# Side-chain substitutions in a nanobody directed at the ATP synthase epsilon chain

The starting design is a 122-residue nanobody modelled against a largely β-stranded surface of the ATP synthase epsilon chain from Leptospira interrogans serogroup Icterohaemorrhagiae serovar copenhageni.

Target sequence: MSANKLKVSVISPEKILYKGEVDSLIVPGSEGFFGILPNHAPLVATLGIGILEIRKGEKLKVLSVEGGFVEIKDNSISILTDHGALKEDIDLEVEKKNLAEAEKLPPSDSKNLFLQKTKTRILVASR

Starting design: EVQLVESGGGLVQPGGSLTLSCAASGSTSSINITAWYRQAPGKKRELVAGIFSSGRIAYMDSVKGRFTISRDNAKNSVYLQMNSLRAEDTAVYYCAAIRISVRLLADIIDYWGQGTLVTVSS

A model of the two together, with the target as the first chain:
Amino acid sequence: MSANKLKVSVISPEKILYKGEVDSLIVPGSEGFFGILPNHAPLVATLGIGILEIRKGEKLKVLSVEGGFVEIKDNSISILTDHGALKEDIDLEVEKKNLAEAEKLPPSDSKNLFLQKTKTRILVASR
Amino acid sequence: EVQLVESGGGLVQPGGSLTLSCAASGSTSSINITAWYRQAPGKKRELVAGIFSSGRIAYMDSVKGRFTISRDNAKNSVYLQMNSLRAEDTAVYYCAAIRISVRLLADIIDYWGQGTLVTVSS
Repeated sequence: MSANKLKVSVISPEKILYKGEVDSLIVPGSEGFFGILPNHAPLVATLGIGILEIRKGEKLKVLSVEGGFVEIKDNSISILTDHGALKEDIDLEVEKKNLAEAEKLPPSDSKNLFLQKTKTRILVASR
Repeated sequence: EVQLVESGGGLVQPGGSLTLSCAASGSTSSINITAWYRQAPGKKRELVAGIFSSGRIAYMDSVKGRFTISRDNAKNSVYLQMNSLRAEDTAVYYCAAIRISVRLLADIIDYWGQGTLVTVSS
């Protein structure tokens, strides 16, 4: 059993979304989700749109990430994102309304991206 | 306290190149991440590239292979070499410094430059 913890910072242009010592992460890499445990090899990766899961003991914290970078070094995890949201920052009913209105739009790459981001925020707020 | 000054913006034709610089002064030894963001008219500010204190580098997919970030520690400067420029690269480019400290409870993007305009047009 490793005694080491991960030191995590999740940073957006507007605010710190999370900072603390935690046991593990699951991050939404641009190539797929991957897990981070203590003593992970050094890594820099691009993040896509998805849910960041943070485990500290029995507690599981989730937040949305909408693009960014992650660096892993010496059990320090730095995540810099374009935008992210905590459950308490999300108005679930507004997101559901936005989703319904956007689904009426003609297909486009921008529509698909908006839907992916909105669905992710809805999932975070529903947990 | 850190001050950041961007320079190197200008007008360039599609396919052209520019080098942006971000000169930092003040308490620069505590900076963990220096990042370039950009903001096109009517859009939100978006991440472009970053360099970590470890020397590791990340690029957003939209610029990967065309842009190169680098750092000169002697001049306390970070550079963004932009090649194969496209119209969609037109934006005000900002550098940002992020400090992560055990003694401070909040790590934020504390320091932004004023920005430098890049216009890509034929």

Numbering is sequential along each chain and follows no antibody scheme. In the binder's framework, Tyr37 and Trp112 rest against target Pro13, while Leu47 and Met60 cover target Gly68 and Phe69. In CDR2, Phe52, Ser54 and Arg56 gather around target Glu71. CDR3 lays isoleucines on target Ile11, Pro13, Ile16 and Leu80, and its backbone hydrogen-bonds to target Lys19.

Structures and outcomes alike come from computational prediction, not from an assay. Each step modifies the best design so far, called the template, and is compared with it.

## 1. Positions 34, 107 and 109

With methionine in place of Thr34, serine in place of Asp107 and threonine in place of Ile109, the predicted affinity probably declines. Position 34 has no stable target contact in either form, and Ser107 only grazes target Pro13, Glu14 and Lys15. Thr109 loosens the packing on target Pro13, although the possible loss cannot be assigned to it alone.

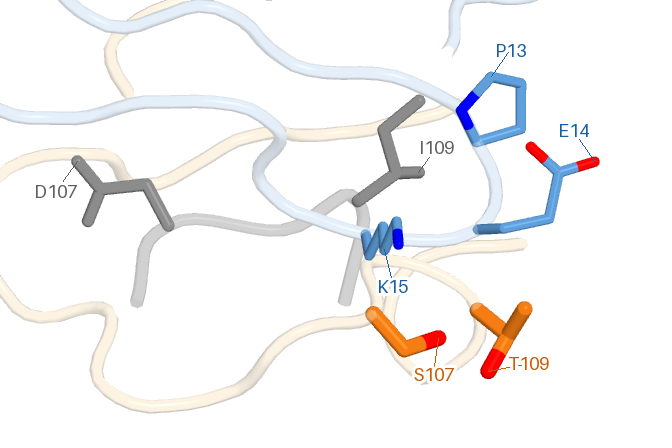
Serine in place of Asp107 and threonine in place of Ile109 near target Pro13, Glu14 and Lys15, with old side chains overlaid in gray, new ones in orange and target residues in blue. In every panel, a dashed line is a polar contact in that particular model; some don't hold up in repeat predictions, and the text doesn't count them.

## 2. Positions 54, 57 and 109

The variant with threonine in place of Ser54 and alanine in place of both Ile57 and Ile109 is, by the model's reckoning, about as good a binder as the template. Thr54 keeps a hydroxyl group and the hydrogen bond to target Glu71, while position 57 remains peripheral. Ala109 gives up target Pro13, which suggests that this contact is dispensable. The template is unchanged.

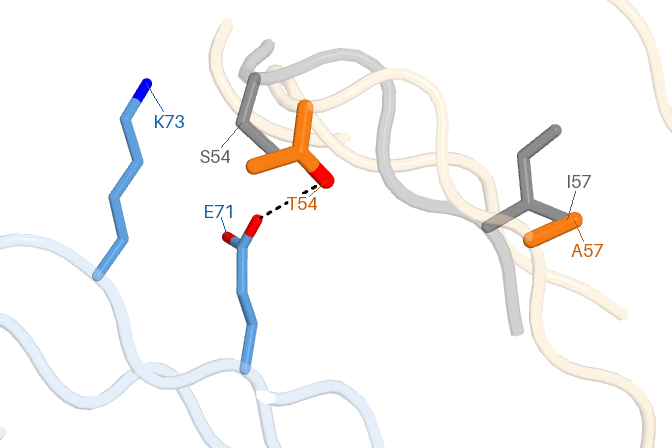
Threonine in place of Ser54 and alanine in place of Ile57, with target Glu71 and Lys73.

## 3. Positions 28, 52 and 58

Versus the template, a design with isoleucine in place of Thr28, leucine in place of Phe52 and valine in place of Ala58 is predicted to bind far worse. It cannot be placed reliably on the target, so its contacts are unknown. Thr28 has no steady contact in the template, whereas Phe52 meets target Glu71 and Ala58 meets target Phe69, making the CDR2 substitutions the likelier causes.

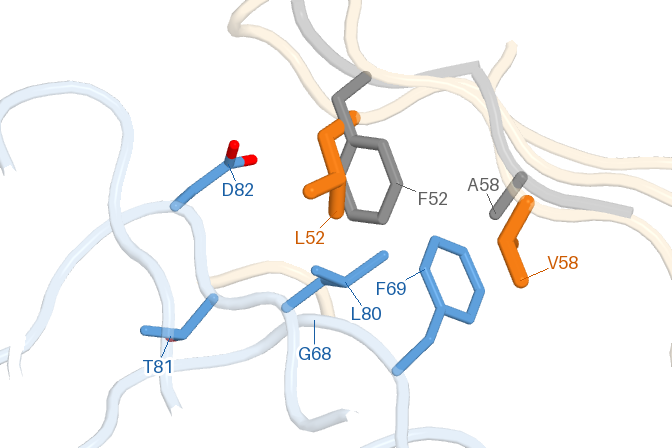
Leucine in place of Phe52 and valine in place of Ala58, with the old binder overlaid, near target Gly68, Phe69 and Leu80.

## 4. Positions 57, 105 and 107

For alanine in place of Ile57, glycine in place of Leu105 and serine in place of Asp107, the computation gives tighter binding. Position 57 still skims target Val44, and positions 105 and 107 lose their faint contacts around target Lys19. Elsewhere, binder Phe52 gains packing against target Phe69. Smaller side chains may let the loops settle, but the local contacts do not explain the gain. This variant becomes the template.

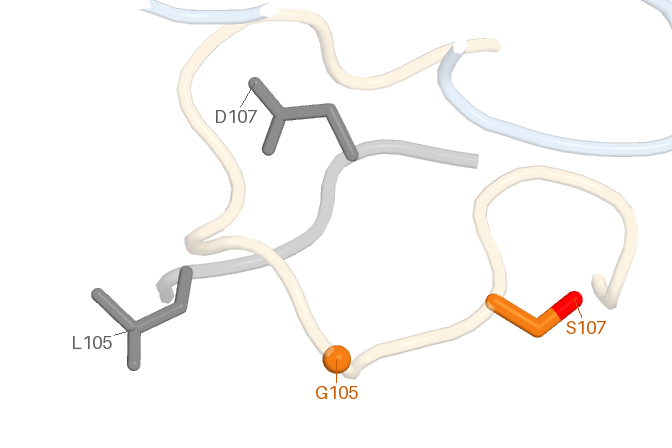
Serine in place of Asp107 and glycine in place of Leu105, with the old binder overlaid and no target residue near enough to draw.

## 5. Positions 35, 52 and 100

With arginine in place of both Ala35 and Ile100, and histidine in place of Phe52, the predicted affinity declines steeply. No dependable complex emerges. In the template, Ala35 lies near target Leu80, Phe52 covers target Val44, Phe69 and Glu71, and Ile100 meets target Ser9 and Ile11. Charged or polar groups plausibly suit these largely nonpolar patches poorly.

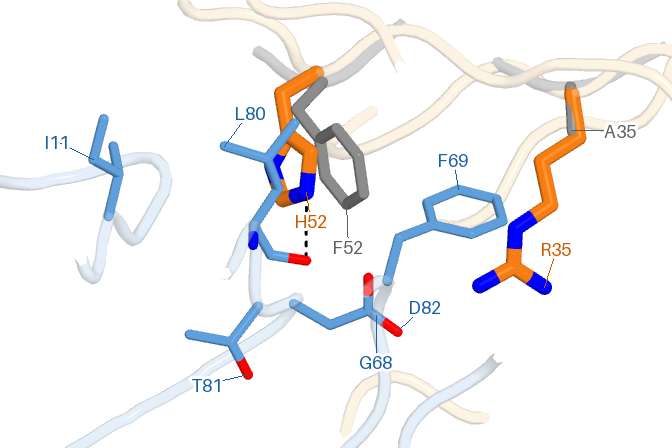
Histidine in place of Phe52 and arginine in place of Ala35, with the old binder overlaid, near target Ile11, Phe69 and Leu80.

## 6. Positions 52, 102 and 109

Asparagine in place of Phe52, with tyrosine in place of both Val102 and Ile109, makes a far weaker binder by the model's reckoning. Its placement is again uncertain. Asparagine cannot reproduce the broad aromatic face of Phe52, though the bulky tyrosines in CDR3 may also contribute.

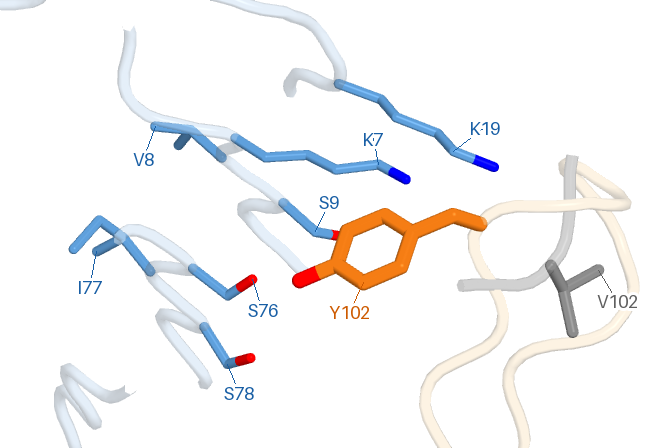
Tyrosine in place of Val102, with target residues including Lys7, Ser9, Lys19 and Ser78.

## 7. Positions 103, 104 and 110

Versus the template, the variant with aspartate in place of Arg103, proline in place of Leu104 and isoleucine in place of Asp110 is expected to bind better. None of the replaced residues holds a steady contact in the template. Ile110 now packs against target Ile11 and Ile16, a natural setting for a branched hydrocarbon. The backbones of Asp103 and Ala106 hydrogen-bond to target Lys19, which Pro104 brushes, and Ile108 extends its packing to target Ser9 and Lys19.

Added nonpolar burial, a stiffer loop and the removal of a positive charge near a lysine could each help. All three substitutions enter the template.

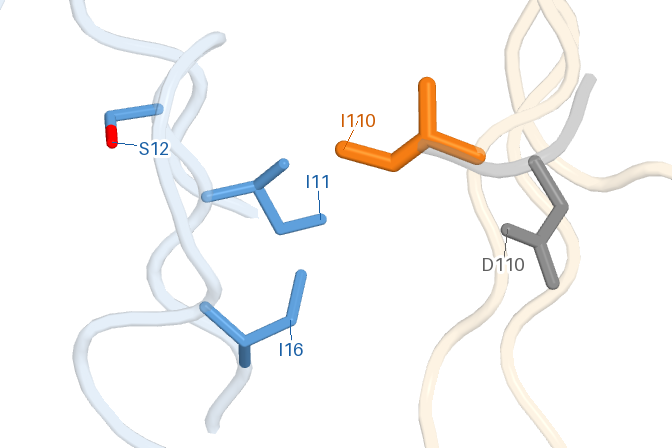
Isoleucine in place of Asp110, with the old binder overlaid, beside target Ile11, Ser12 and Ile16.

## 8. Positions 50, 56 and 101

For valine in place of Gly50, isoleucine in place of Arg56 and aspartate in place of Ser101, computed binding is essentially unaltered. Ile56 still lies against target Val44, and Asp101 keeps the backbone hydrogen bond to target Lys19. Val50 makes fuller contact with target Phe69, perhaps offset by packing lost at target Gly68 and Lys73. The template stays as it is.

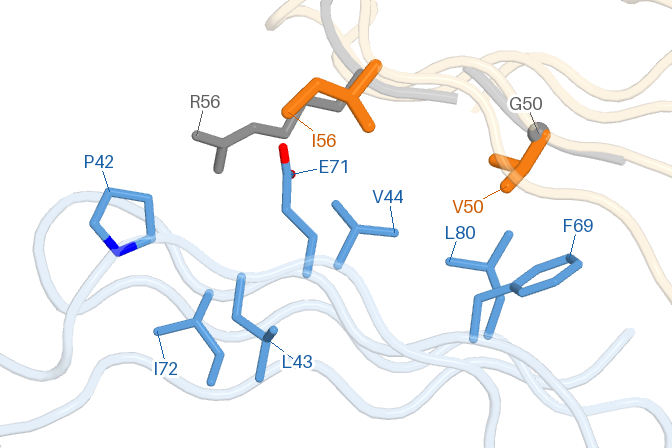
Isoleucine in place of Arg56 and valine in place of Gly50, near target Val44, Phe69, Glu71 and Leu80.

## 9. Positions 56, 57 and 106

With glutamine in place of Arg56, phenylalanine in place of Ala57 and glutamate in place of Ala106, the predicted affinity holds roughly steady. Gln56 preserves the packing on target Val44, which even the large Phe57 hardly reaches. Glu106 bonds to target Lys19 through its backbone, as alanine does. These positions appear tolerant, and the substitutions are not carried forward.

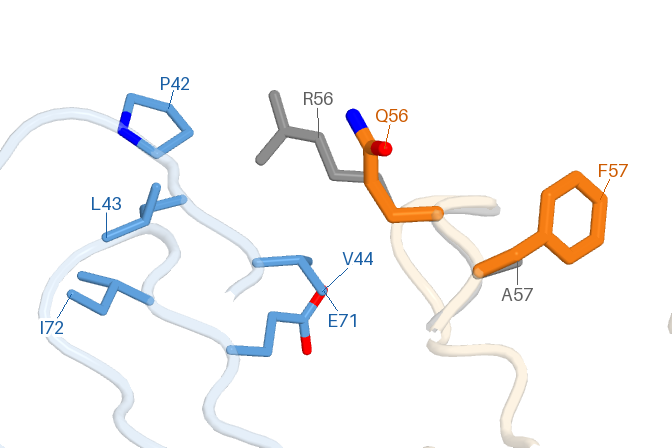
Glutamine in place of Arg56 and phenylalanine in place of Ala57, near target Pro42, Val44 and Glu71.

## 10. Positions 52, 54 and 103

By the model's reckoning, serine in place of Phe52, with tryptophan in place of both Ser54 and Asp103, gives a much weaker binder. Ser52 retains only a marginal contact with target Val44, and Trp54 lacks the hydrogen bond to target Glu71. Both tryptophans find packing partners, but the binder shifts: its Tyr37 leaves target Pro13, and its Leu47 leaves target Leu80 and Asp82. The new contacts apparently cannot compensate for the original seating.

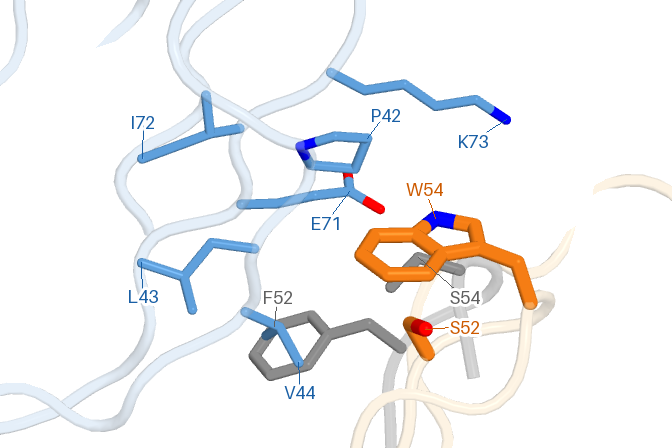
Tryptophan in place of Ser54 and serine in place of Phe52, with the old binder overlaid, near target Pro42, Val44, Glu71 and Lys73.

## 11. Positions 103, 106 and 108

Versus the template, the design with serine in place of Asp103, glycine in place of Ala106 and phenylalanine in place of Ile108 is predicted to bind worse. Ser103 keeps its backbone bond to target Lys19, but Gly106 here does not. Phe108 leaves target Ser9 and Lys19 for target Pro13, Glu14 and Lys15, while binder Ile98 and Ile110 lose target Ile11. The ring may be too large to fit without disturbing its neighbours.

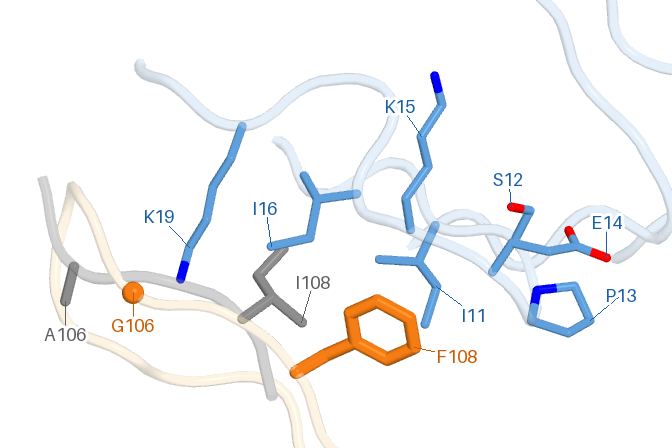
Phenylalanine in place of Ile108 and glycine in place of Ala106, with target Ile11 through Ile16 and Lys19.

## 12. Positions 58, 102 and 108

For valine in place of Ala58, asparagine in place of Val102 and serine in place of Ile108, the computation gives far weaker binding. Where Ile108 spans target Ser9, Ile11, Ile16 and Lys19, serine reaches only Ile16. Val58 adds contact with target Val44 while binder Phe52 loses it, which suggests crowding. Asn102, like valine, merely grazes target Lys7, so the other two substitutions seem more likely to be responsible.

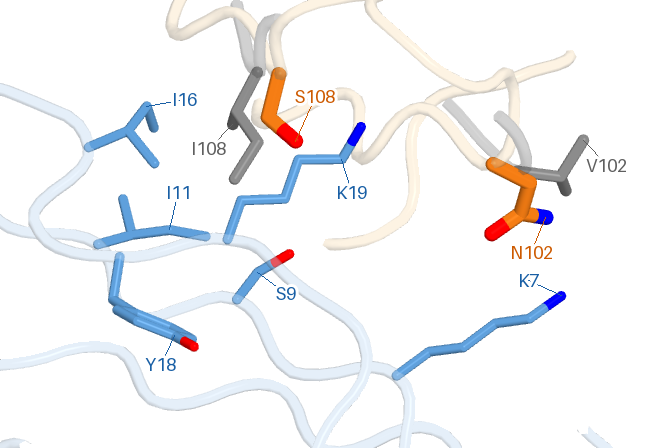
Serine in place of Ile108 and asparagine in place of Val102, near target Lys7, Ser9, Ile11, Ile16 and Lys19.

## 13. Positions 50, 54 and 110

With tyrosine in place of Gly50, aspartate in place of Ser54 and leucine in place of Ile110, the predicted affinity falls sharply. No trustworthy arrangement is obtained, so any explanation rests on the template. Tyr50 may lack room beside target Phe69, and Asp54 would bring a like charge to target Glu71. Leu110 is chemically the mildest change, but its effect cannot be separated.

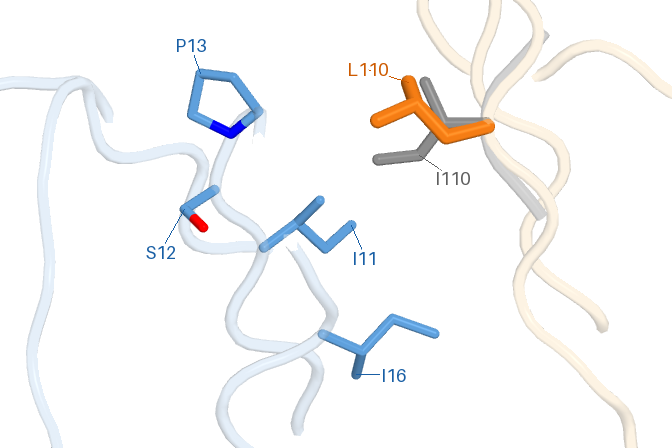
Leucine in place of Ile110, with target Ile11, Ser12, Pro13 and Ile16.

## 14. Positions 104, 108 and 110

The variant with leucine in place of Pro104, serine in place of Ile108 and aspartate in place of Ile110 is modelled as a weaker binder than the template. Ser108 and Asp110 only skim the surface around target Ile11 and Ile16, probably because short polar groups cover it poorly. Leu104 gains packing on target Gly20 and Glu21, and Val102 engages target Lys7, apparently without making up the loss.

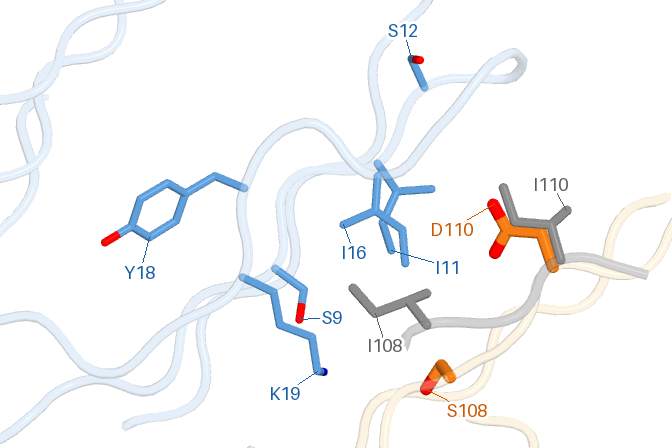
Serine in place of Ile108 and aspartate in place of Ile110, near target Ser9, Ile11, Ile16 and Lys19.

## 15. Positions 102, 106 and 107

Versus the template, the design with glutamate in place of Val102, glycine in place of Ala106 and proline in place of Ser107 is predicted to bind slightly better. Glu102 turns a glancing contact with target Lys7 into a salt bridge and a backbone hydrogen bond. Gly106 here retains the backbone bond to target Lys19, which Pro107 lightly touches. The charge pair is a plausible, though unisolated, source of the small gain. All three substitutions are kept.

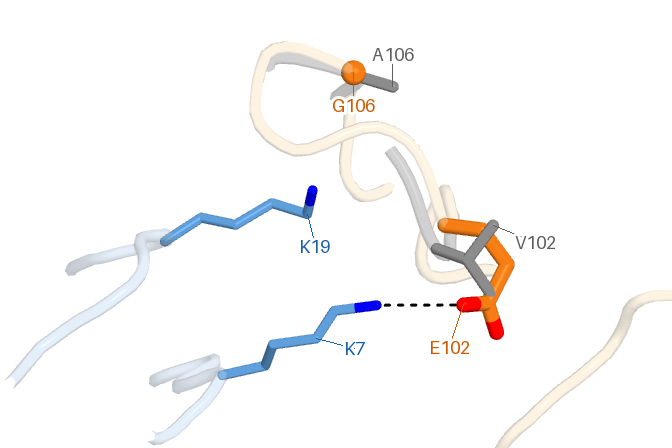
Glycine in place of Ala106 and glutamate in place of Val102, with target Lys7 and Lys19.

## The resulting design and the target's preferences

The variant from step 15 ranks highest, with a confidently modelled interface and far better predicted binding than the starting design. It differs from that design by Ala57, Glu102, Asp103, Pro104, Gly105, Gly106, Pro107 and Ile110.

Final design: EVQLVESGGGLVQPGGSLTLSCAASGSTSSINITAWYRQAPGKKRELVAGIFSSGRAAYMDSVKGRFTISRDNAKNSVYLQMNSLRAEDTAVYYCAAIRISEDPGGPIIIYWGQGTLVTVSS

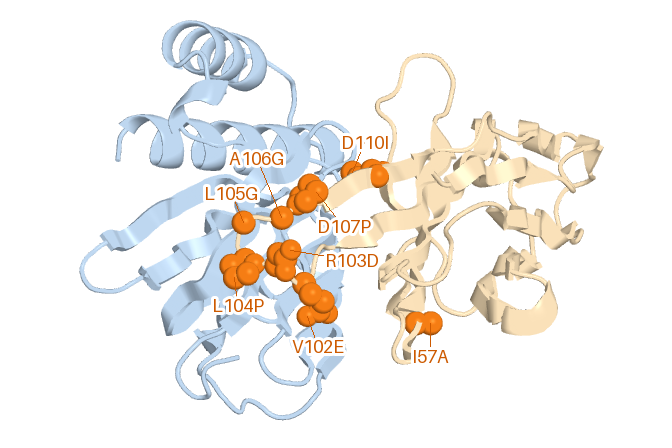
The whole final complex, with the target in pale blue, the binder in pale orange and side chains that differ from the start as orange spheres.

Because substitutions come in groups, preferences at single positions remain inferences. In CDR3, the predictions favor branched nonpolar side chains, especially Ile108 and Ile110 over target Ile11 and Ile16, supported by Ile98 and Ile100. They also favor a loop that offers its backbone to target Lys19 at positions 101, 103 and 106, where various side chains preserve the bonds. Glutamate at 102, opposite target Lys7, may add a little.

In CDR2, the predictions favor aromatic Phe52 against target Val44 and Glu71, a small hydroxyl-bearing residue at 54 to bond with that glutamate, and alanine at 58 against target Phe69. Binder positions 56 and 57 accept varied chemistry. Framework Leu47 and Met60 around target Phe69, with binder Tyr37 and Trp112 on target Pro13, complete the interface, although no step varies them.

The changes to avoid are those that accompany weaker predicted binding: replacing Phe52, enlarging Ala58, placing bulk or negative charge at 54, tyrosine at 50 or arginine at 35 and 100, and exchanging the isoleucines at 108 and 110 for short polar residues or, at 108, an aromatic ring.